# Editing a minibinder against a nuclear transport factor 2 family protein

The target, a nuclear transport factor 2 family protein from Actinomycetota: MPEPHPFRRAAESKDLELLRETLREDVVLHSPILFRGFEDRDVVAAVLTHVIAVFEDFRYLDEVVDGSTVVLRFKAMVGDRELEGIDLLELDADGKVAELTVFMRPLSAVNRFNERMIERFQASPPTAASPL

The starting binder, 67 residues long: SEKEKEKKRKERIIRILEQLLKYFVGESGAEIRKELREILDALKNGEVSVDEAIDRMIFALYLYQNQ

A model of the two together, with the target as the first chain:
């Protein structure tokens, strides 16, 4: 079996520095929730960091590679609901992720995921070095 | 250098915020434009870190989409 793509390894191990390193500087993330996608390695890495924190028992089940395209199927828990999804990666010539598209089901789990993302921001509002 | 890398990060995030401000137009975009403008001004003025600006931007987008 070939070794898992570094993005897969980083996401499964929750190694956020490695995860960031797999992304091209101008990577684009197409979220399953938001109308507009996210761009930029630092922005995308931050989104993924929040996602990893919300997902419980996250694991990839399948990896399919066709040239520069990698498809990773995953499952996770969000509270008491199981979520299933696909990360569609398009790689550049250096093997960095240039584009990531995320698909998820079922709708009720996706809604719970979105609620948990919002709760995360409300419970820990972003602050500079001093909260004032 | 680390200082030059951070300056480049800041410049990229400023550009992204400016692009988002152009994307959200008209009366329907008024609330998110206000929040994005506040983030942009705070970042330019050194009142928030790049990482804090990123998190605020992500949160603003999530709130907007859930209305």
């Amino acid at each position: 079996m070939p070794e898992p793509h570094p993005f897969r390894r980083a996401a499964e191990s929750k190694d956020l520095e490695l995860l960031r390193e797999t992304l091209r500087e101008d990577v684009v993330l197409h979220s399953p929730i938001l109308f507009r996608g996210f761009e930029d390695r630092d922005v995308v890495a931050a989104v993924l960091t929040h996602v990893i924190a919300v997902f419980e028992d996250f694991r990839y089940l399948d990896e399919v590679v066709d040239g520069s395209t990698v498809v990773l199927r995953f499952k996770a828990m969000v509270g008491d609901r199981e979520l299933e999804g696909i990360d569609l990666l398009e790689l550049d010539a250096d093997g960095k992720v240039a584009e990531l598209t995320v698909f998820m089901r079922p709708l009720s789990a996706v809604n719970r995921f979105n609620e948990r993302m919002i709760e995360r921001f409300q419970a820990s509002p972003p602050t500079a070095a001093s909260p004032l | 250098s680390e200082k030059e890398k951070e300056k480049k990060r800041k410049e990229r995030i400023i550009r992204i915020l400016e692009q988002l401000l152009k994307y959200f137009v008209g009366e329907s975009g008024a609330e998110i434009r206000k929040e994005l403008r506040e983030i942009l001004d705070a970042l330019k003025n050194g009142e928030v870190s790049v990482d804090e600006a990123i998190d605020r931007m992500i949160f603003a987008l999530y709130l907007y989409q859930n209305q």

Binder helix 1 lay along the target's acidic E25, E39, D40 and D42, reaching F35 and R36. Helix 3 covered a largely hydrophobic target surface that included L34, F38, V43, M117, I118 and F121. All structures and binding changes here were predicted by a computational model, not observed.

## The contact faces of helices 1 and 3

The first variant changed the starting binder from I to L at position 13 and I to N at position 54. Given these edits, the model expected greatly diminished binding. Binder I13 had grazed target D40 and V43, while I54 had rested against D42 and V43. The variant could not be placed reliably on the target. Making position 54 polar may have cost hydrophobic contact, but the edits were not separated.

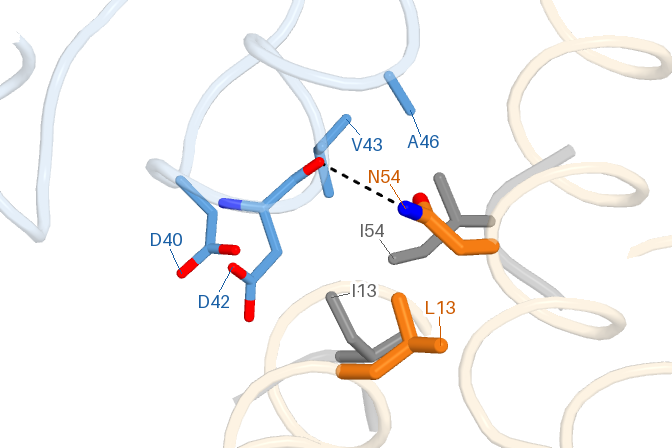
I to N at 54 and I to L at 13 near target D40, D42, V43 and A46, with old side chains gray, new ones orange and target residues blue. Throughout, dashed lines are the polar contacts of just the one model drawn; the text goes by what most predictions agree on, which may be fewer bonds.

With I to V at position 16 and Y to F at position 62 in place, the binder outperformed the start in the prediction and became the current lead. The smaller V16 only brushed target E39 and D40, while binder I13 settled against D40. F62 kept the tyrosine's contacts with target F38 and M117 but lost L34. Removing a hydroxyl may have suited those nonpolar neighbors, though either edit could have been responsible.

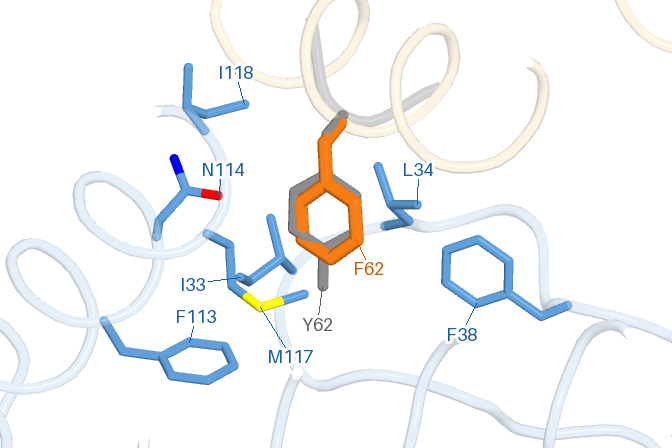
Y to F at 62 among target residues including L34, F38 and M117.

For I to L at position 54 with F to M at position 59, the computed verdict was strongly destabilizing for binding. L54 still met target D42 and V43, and M59 retained F121 but lost Q122. Binder I13 also left target D40. These modest changes hardly explained the drop, although position 54 may have needed isoleucine's particular branching.

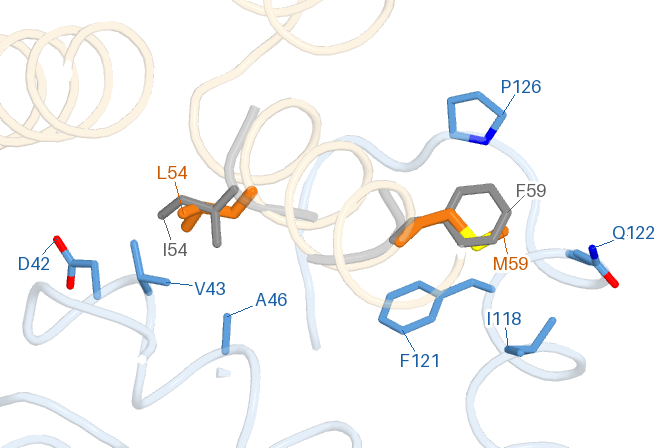
F to M at 59 and I to L at 54, with target D42, V43, F121 and Q122.

## Helix 2 and the start of helix 3

Per the model, K to R at position 34 probably did not alter affinity. Neither side chain on binder helix 2 made a lasting contact with the target, and the positive charge was conserved. The current lead stayed.

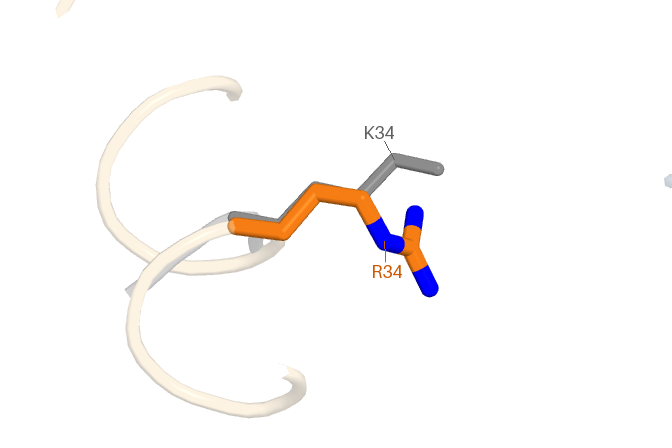
K to R at 34, with no target residue close enough to draw.

Given E to N at position 52 and R to L at position 56, the model expected essentially unaltered binding. Neither old residue had consistently engaged the target in the current lead. N52 now skimmed target P126 and T127, L56 leaned on P126, and binder D55 reached F121 and P126. The added contacts brought no evident benefit, and the edits were dropped.

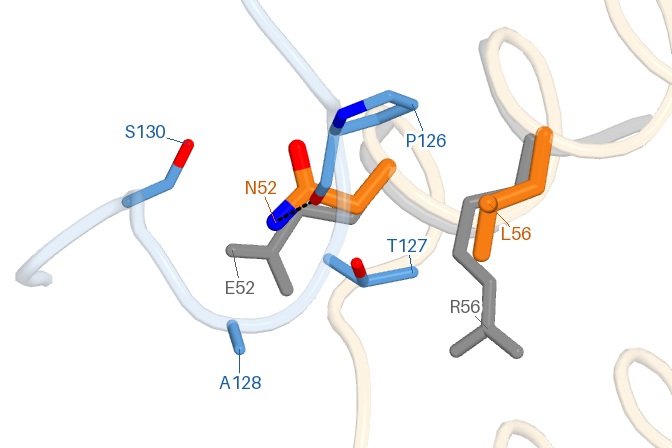
R to L at 56 and E to N at 52 beside target P126, T127 and A128.

## The target's acidic patch

With R to H at position 12 and Q to L at position 65, the binder was predicted to fall far short of the current lead. Binder R12 had formed salt bridges with target E25, D40 and D42, despite the like charge of target R20 nearby. The shorter, mostly neutral histidine only grazed D40. On helix 3, L65 kept target L34 but lost I33. The missing salt bridges were the likelier cause.

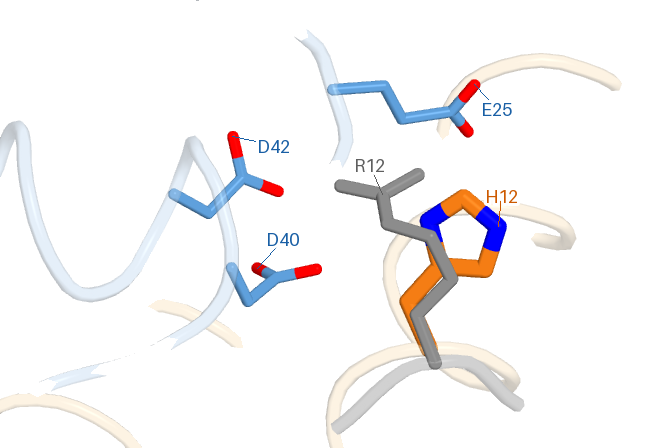
R to H at 12 facing target E25, D40 and D42.

The next variant, I to Q at position 13 with L to I at position 61, was computed to destabilize binding. Q13 replaced a packing contact with a hydrogen bond to target D40, and I61 stayed against target F38. However, binder R9 and R12 lost their close packing with target D42 and E25, respectively. The new bond may not have repaid that disturbance.

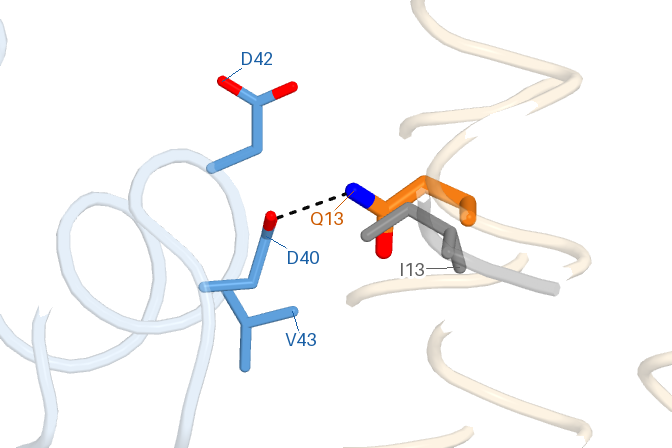
I to Q at 13 near target D40, D42 and V43.

Per the model, R to I at position 12 probably lowered affinity sharply. Isoleucine made only glancing contact with target D40 and could form no salt bridges, while binder R9 and I13 also lost packing. This single edit showed the importance of R12, whose long, positive side chain apparently anchored helix 1 among the acids.

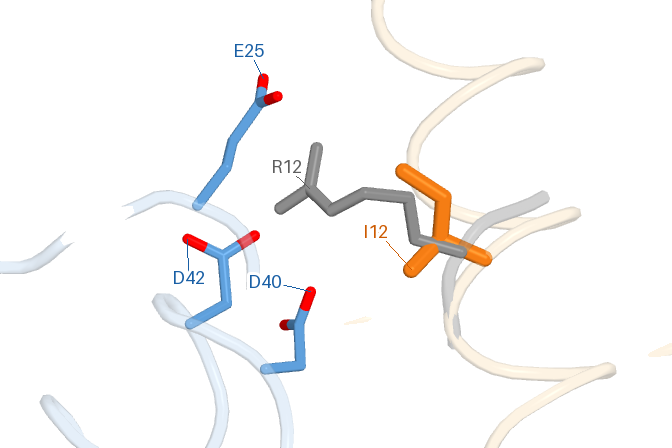
R to I at 12 facing target E25, D40 and D42.

## The rim and center of the site

Given E to Q at position 52, the model expected little change in binding. Glutamine lightly touched target P126 and T127, where glutamate had made no persistent contact. As with asparagine, removing this peripheral charge seemed unimportant, and the current lead stayed.

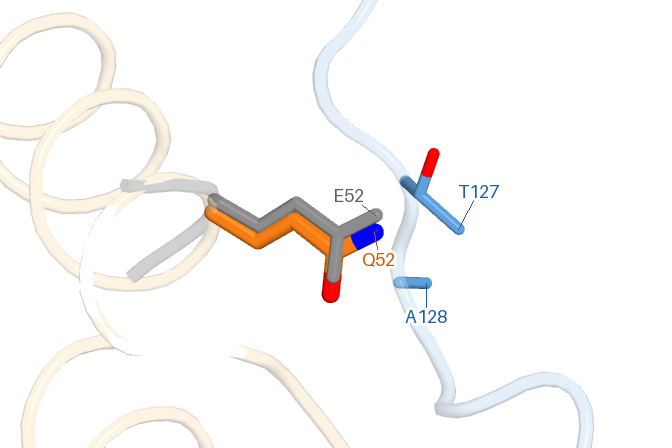
E to Q at 52 beside target T127 and A128.

With Y to I at position 23, the binder underperformed the current lead in the prediction. Tyrosine had spanned target F35 and R36, but isoleucine reached only R36. The broad aromatic ring presumably covered this loop better.

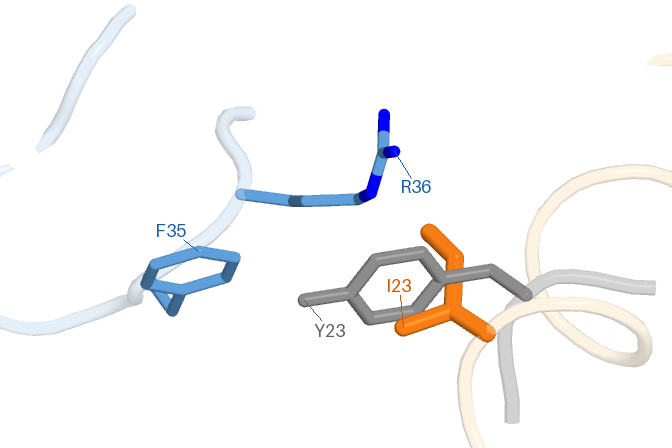
Y to I at 23 against target F35 and R36.

For Q to E at position 19 with F to L at position 62, the computed verdict was neutral, and neither edit was kept. Binder position 19 remained at the fringe of target R36. L62 kept target M117 and traded F38 for F121, while binder I58 picked up F38. Another sizable hydrophobic residue therefore seemed acceptable at 62.

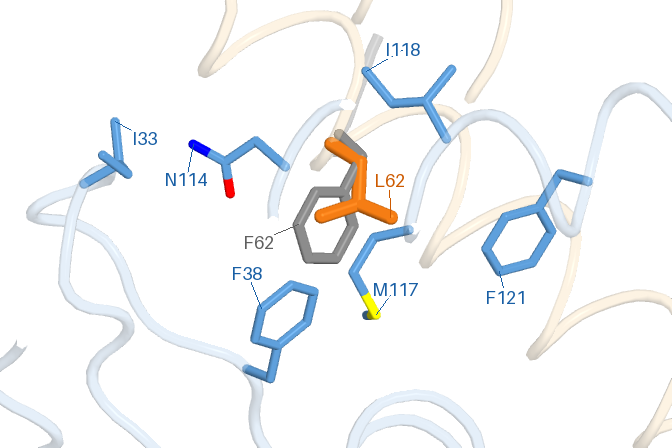
F to L at 62 among target residues including F38, M117 and F121.

Per the model, R to I at position 56 with M to K at position 57 probably lowered affinity greatly. No dependable bound arrangement emerged. Binder R56 had lacked a stable contact, whereas M57 had lain against target V43. Placing a charge against that valine was the more plausible problem, though it was not tested alone.

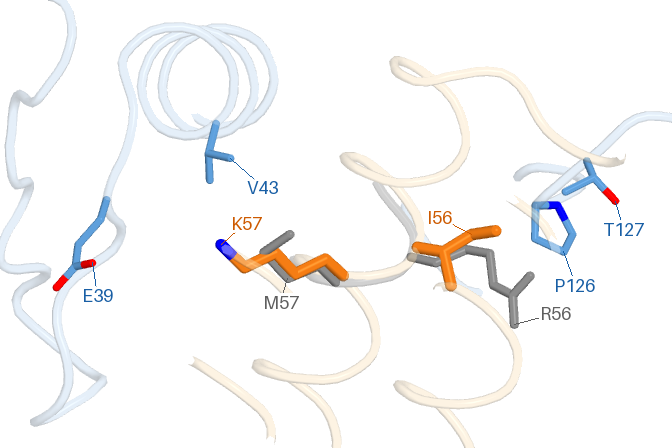
R to I at 56 and M to K at 57, with target E39, V43, P126 and T127.

## Around target F121 and R36

Given F to K at position 59, the model expected improved binding, and this variant became the current lead. Lysine kept target F121 but lost Q122, and the binder shifted on the target. Binder F24 gained target R36, I58 gained F38, and F62 gained L34, while D55 lost its hydrogen bond to target H50 and Q65 left I33. The benefit may have come from this reseating. Since methionine had also kept F121 and lost Q122, the local contacts alone did not explain it.

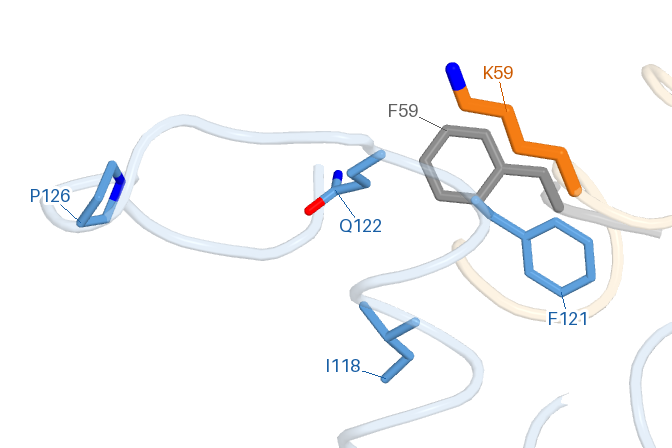
F to K at 59 near target I118, F121, Q122 and P126.

With K to H at position 8 and L to N at position 20, the binder was predicted to outperform the current lead, and it took over that role. Position 8 had no sustained target contact either way. N20 formed a hydrogen bond to target R36, where leucine had simply rested against it, and binder D55 regained its bond to target H50. Asparagine's carbonyl suits arginine's hydrogen bond donors, making N20 the likelier contributor, although the pair was never split.

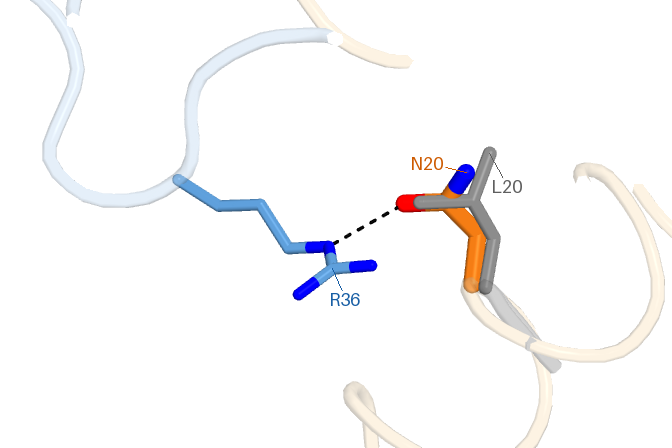
L to N at 20 beside target R36.

For Q to E at position 19, now alone, the computed verdict was neutral. Both side chains only skirted target R36 and E39, whose opposite charges may have offered glutamate no net advantage. Binder D55 lost its bond to target H50 without evident cost. The edit was not kept.

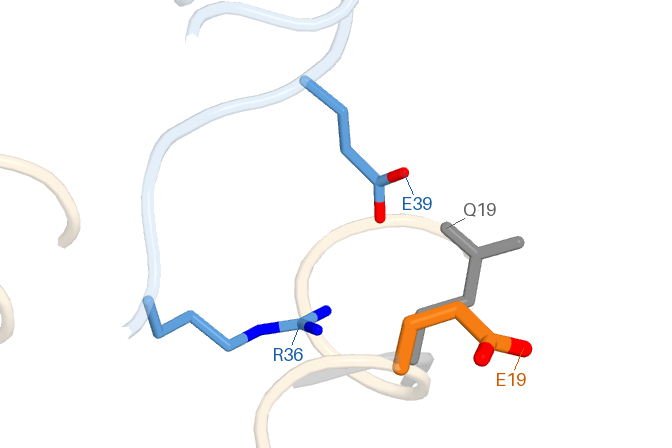
Q to E at 19 near target R36 and E39.

## The C-terminal turns of helix 3

Per the model, L to E at position 63 with Q to N at position 65 probably lowered affinity. Binder L63 had nestled against target I118 and Q122, and glutamate lost both. Q65 had hydrogen bonded to the backbone of target R36, whereas the shorter asparagine bonded to that of I33. Either the lost hydrophobic contact or the altered reach could have been responsible.

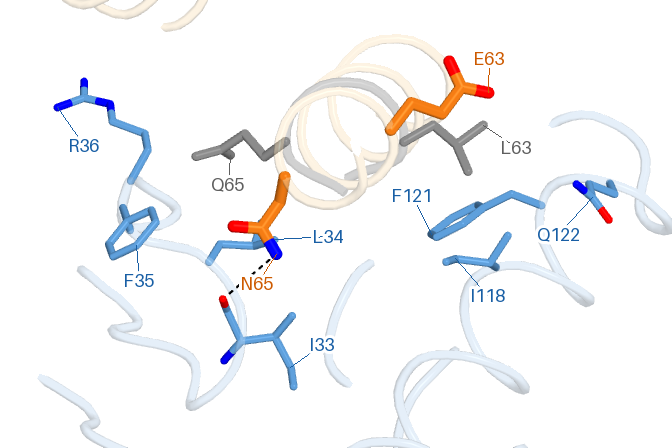
Q to N at 65 and L to E at 63, with target I33, L34, R36, I118 and Q122.

Given E to D at position 52 and Q to E at position 65, the model expected diminished binding. Position 52 went from resting on target A128 to brushing T127. E65 bonded to the backbone of target F35 instead of R36, while binder Y23 lost F35 and F24 lost R36. Given the earlier tolerance at 52, a loosened hold on this loop seemed the likelier cause.

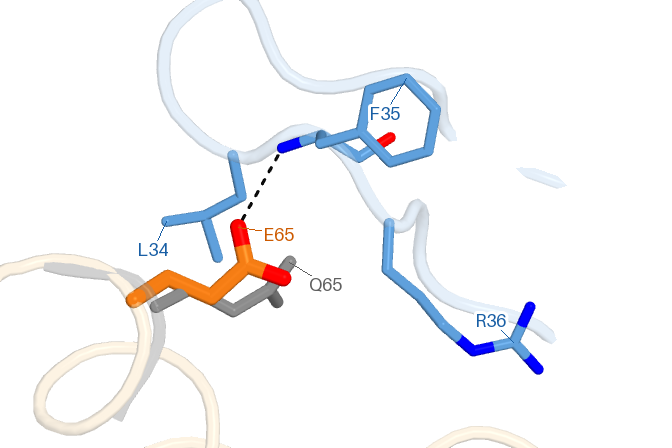
Q to E at 65 beside target L34, F35 and R36.

With F to N at position 62, the binder underperformed the current lead in the prediction. Phenylalanine had fitted among target L34, N114, M117, I118 and F121, but asparagine retained only F121. Binder L63 also lost target I118. Together with the leucine variant, this suggested that the pocket needed hydrophobic bulk.

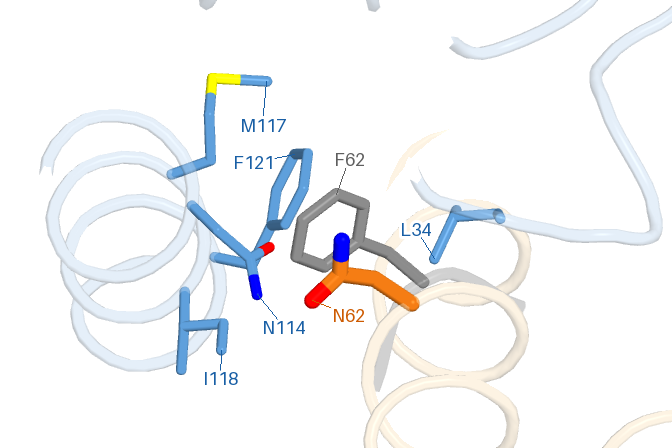
F to N at 62 among target L34, N114, M117, I118 and F121.

## What this target wants

The best design overall: SEKEKEKHRKERIIRVLEQNLKYFVGESGAEIRKELREILDALKNGEVSVDEAIDRMIKALFLYQNQ

It carried K to H at position 8, I to V at 16, L to N at 20, F to K at 59 and Y to F at 62. Its predicted binding was far better than that of the start, with a confidently modelled interface.

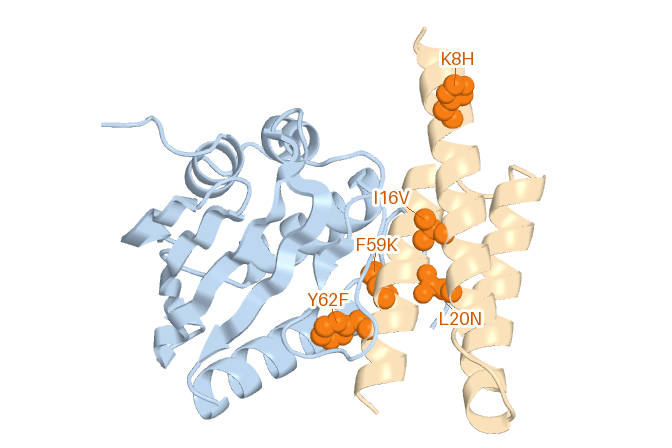
The whole final complex, with the target pale blue, the binder pale orange and side chains that differ from the start as orange spheres.

On binder helix 1, the predictions favored arginine at 12 for the target's acidic patch, alongside R9, and an aromatic ring at 23 for target F35 and R36. Asparagine at 20 was favored as part of a pair of edits.

On binder helix 3, they favored a sizable hydrophobic residue at 62 and lysine over phenylalanine at 59. I58 and L61 covered the target's nonpolar surface. Paired edits argued more tentatively for keeping I54, M57, L63 and Q65, as well as I13 on helix 1.

Binder positions 19, 34, 52 and 56 appeared to offer little gain. The predictions advised against removing the charge at 12, losing the ring at 23, or putting small polar or charged residues where hydrophobic ones filled the center of the site.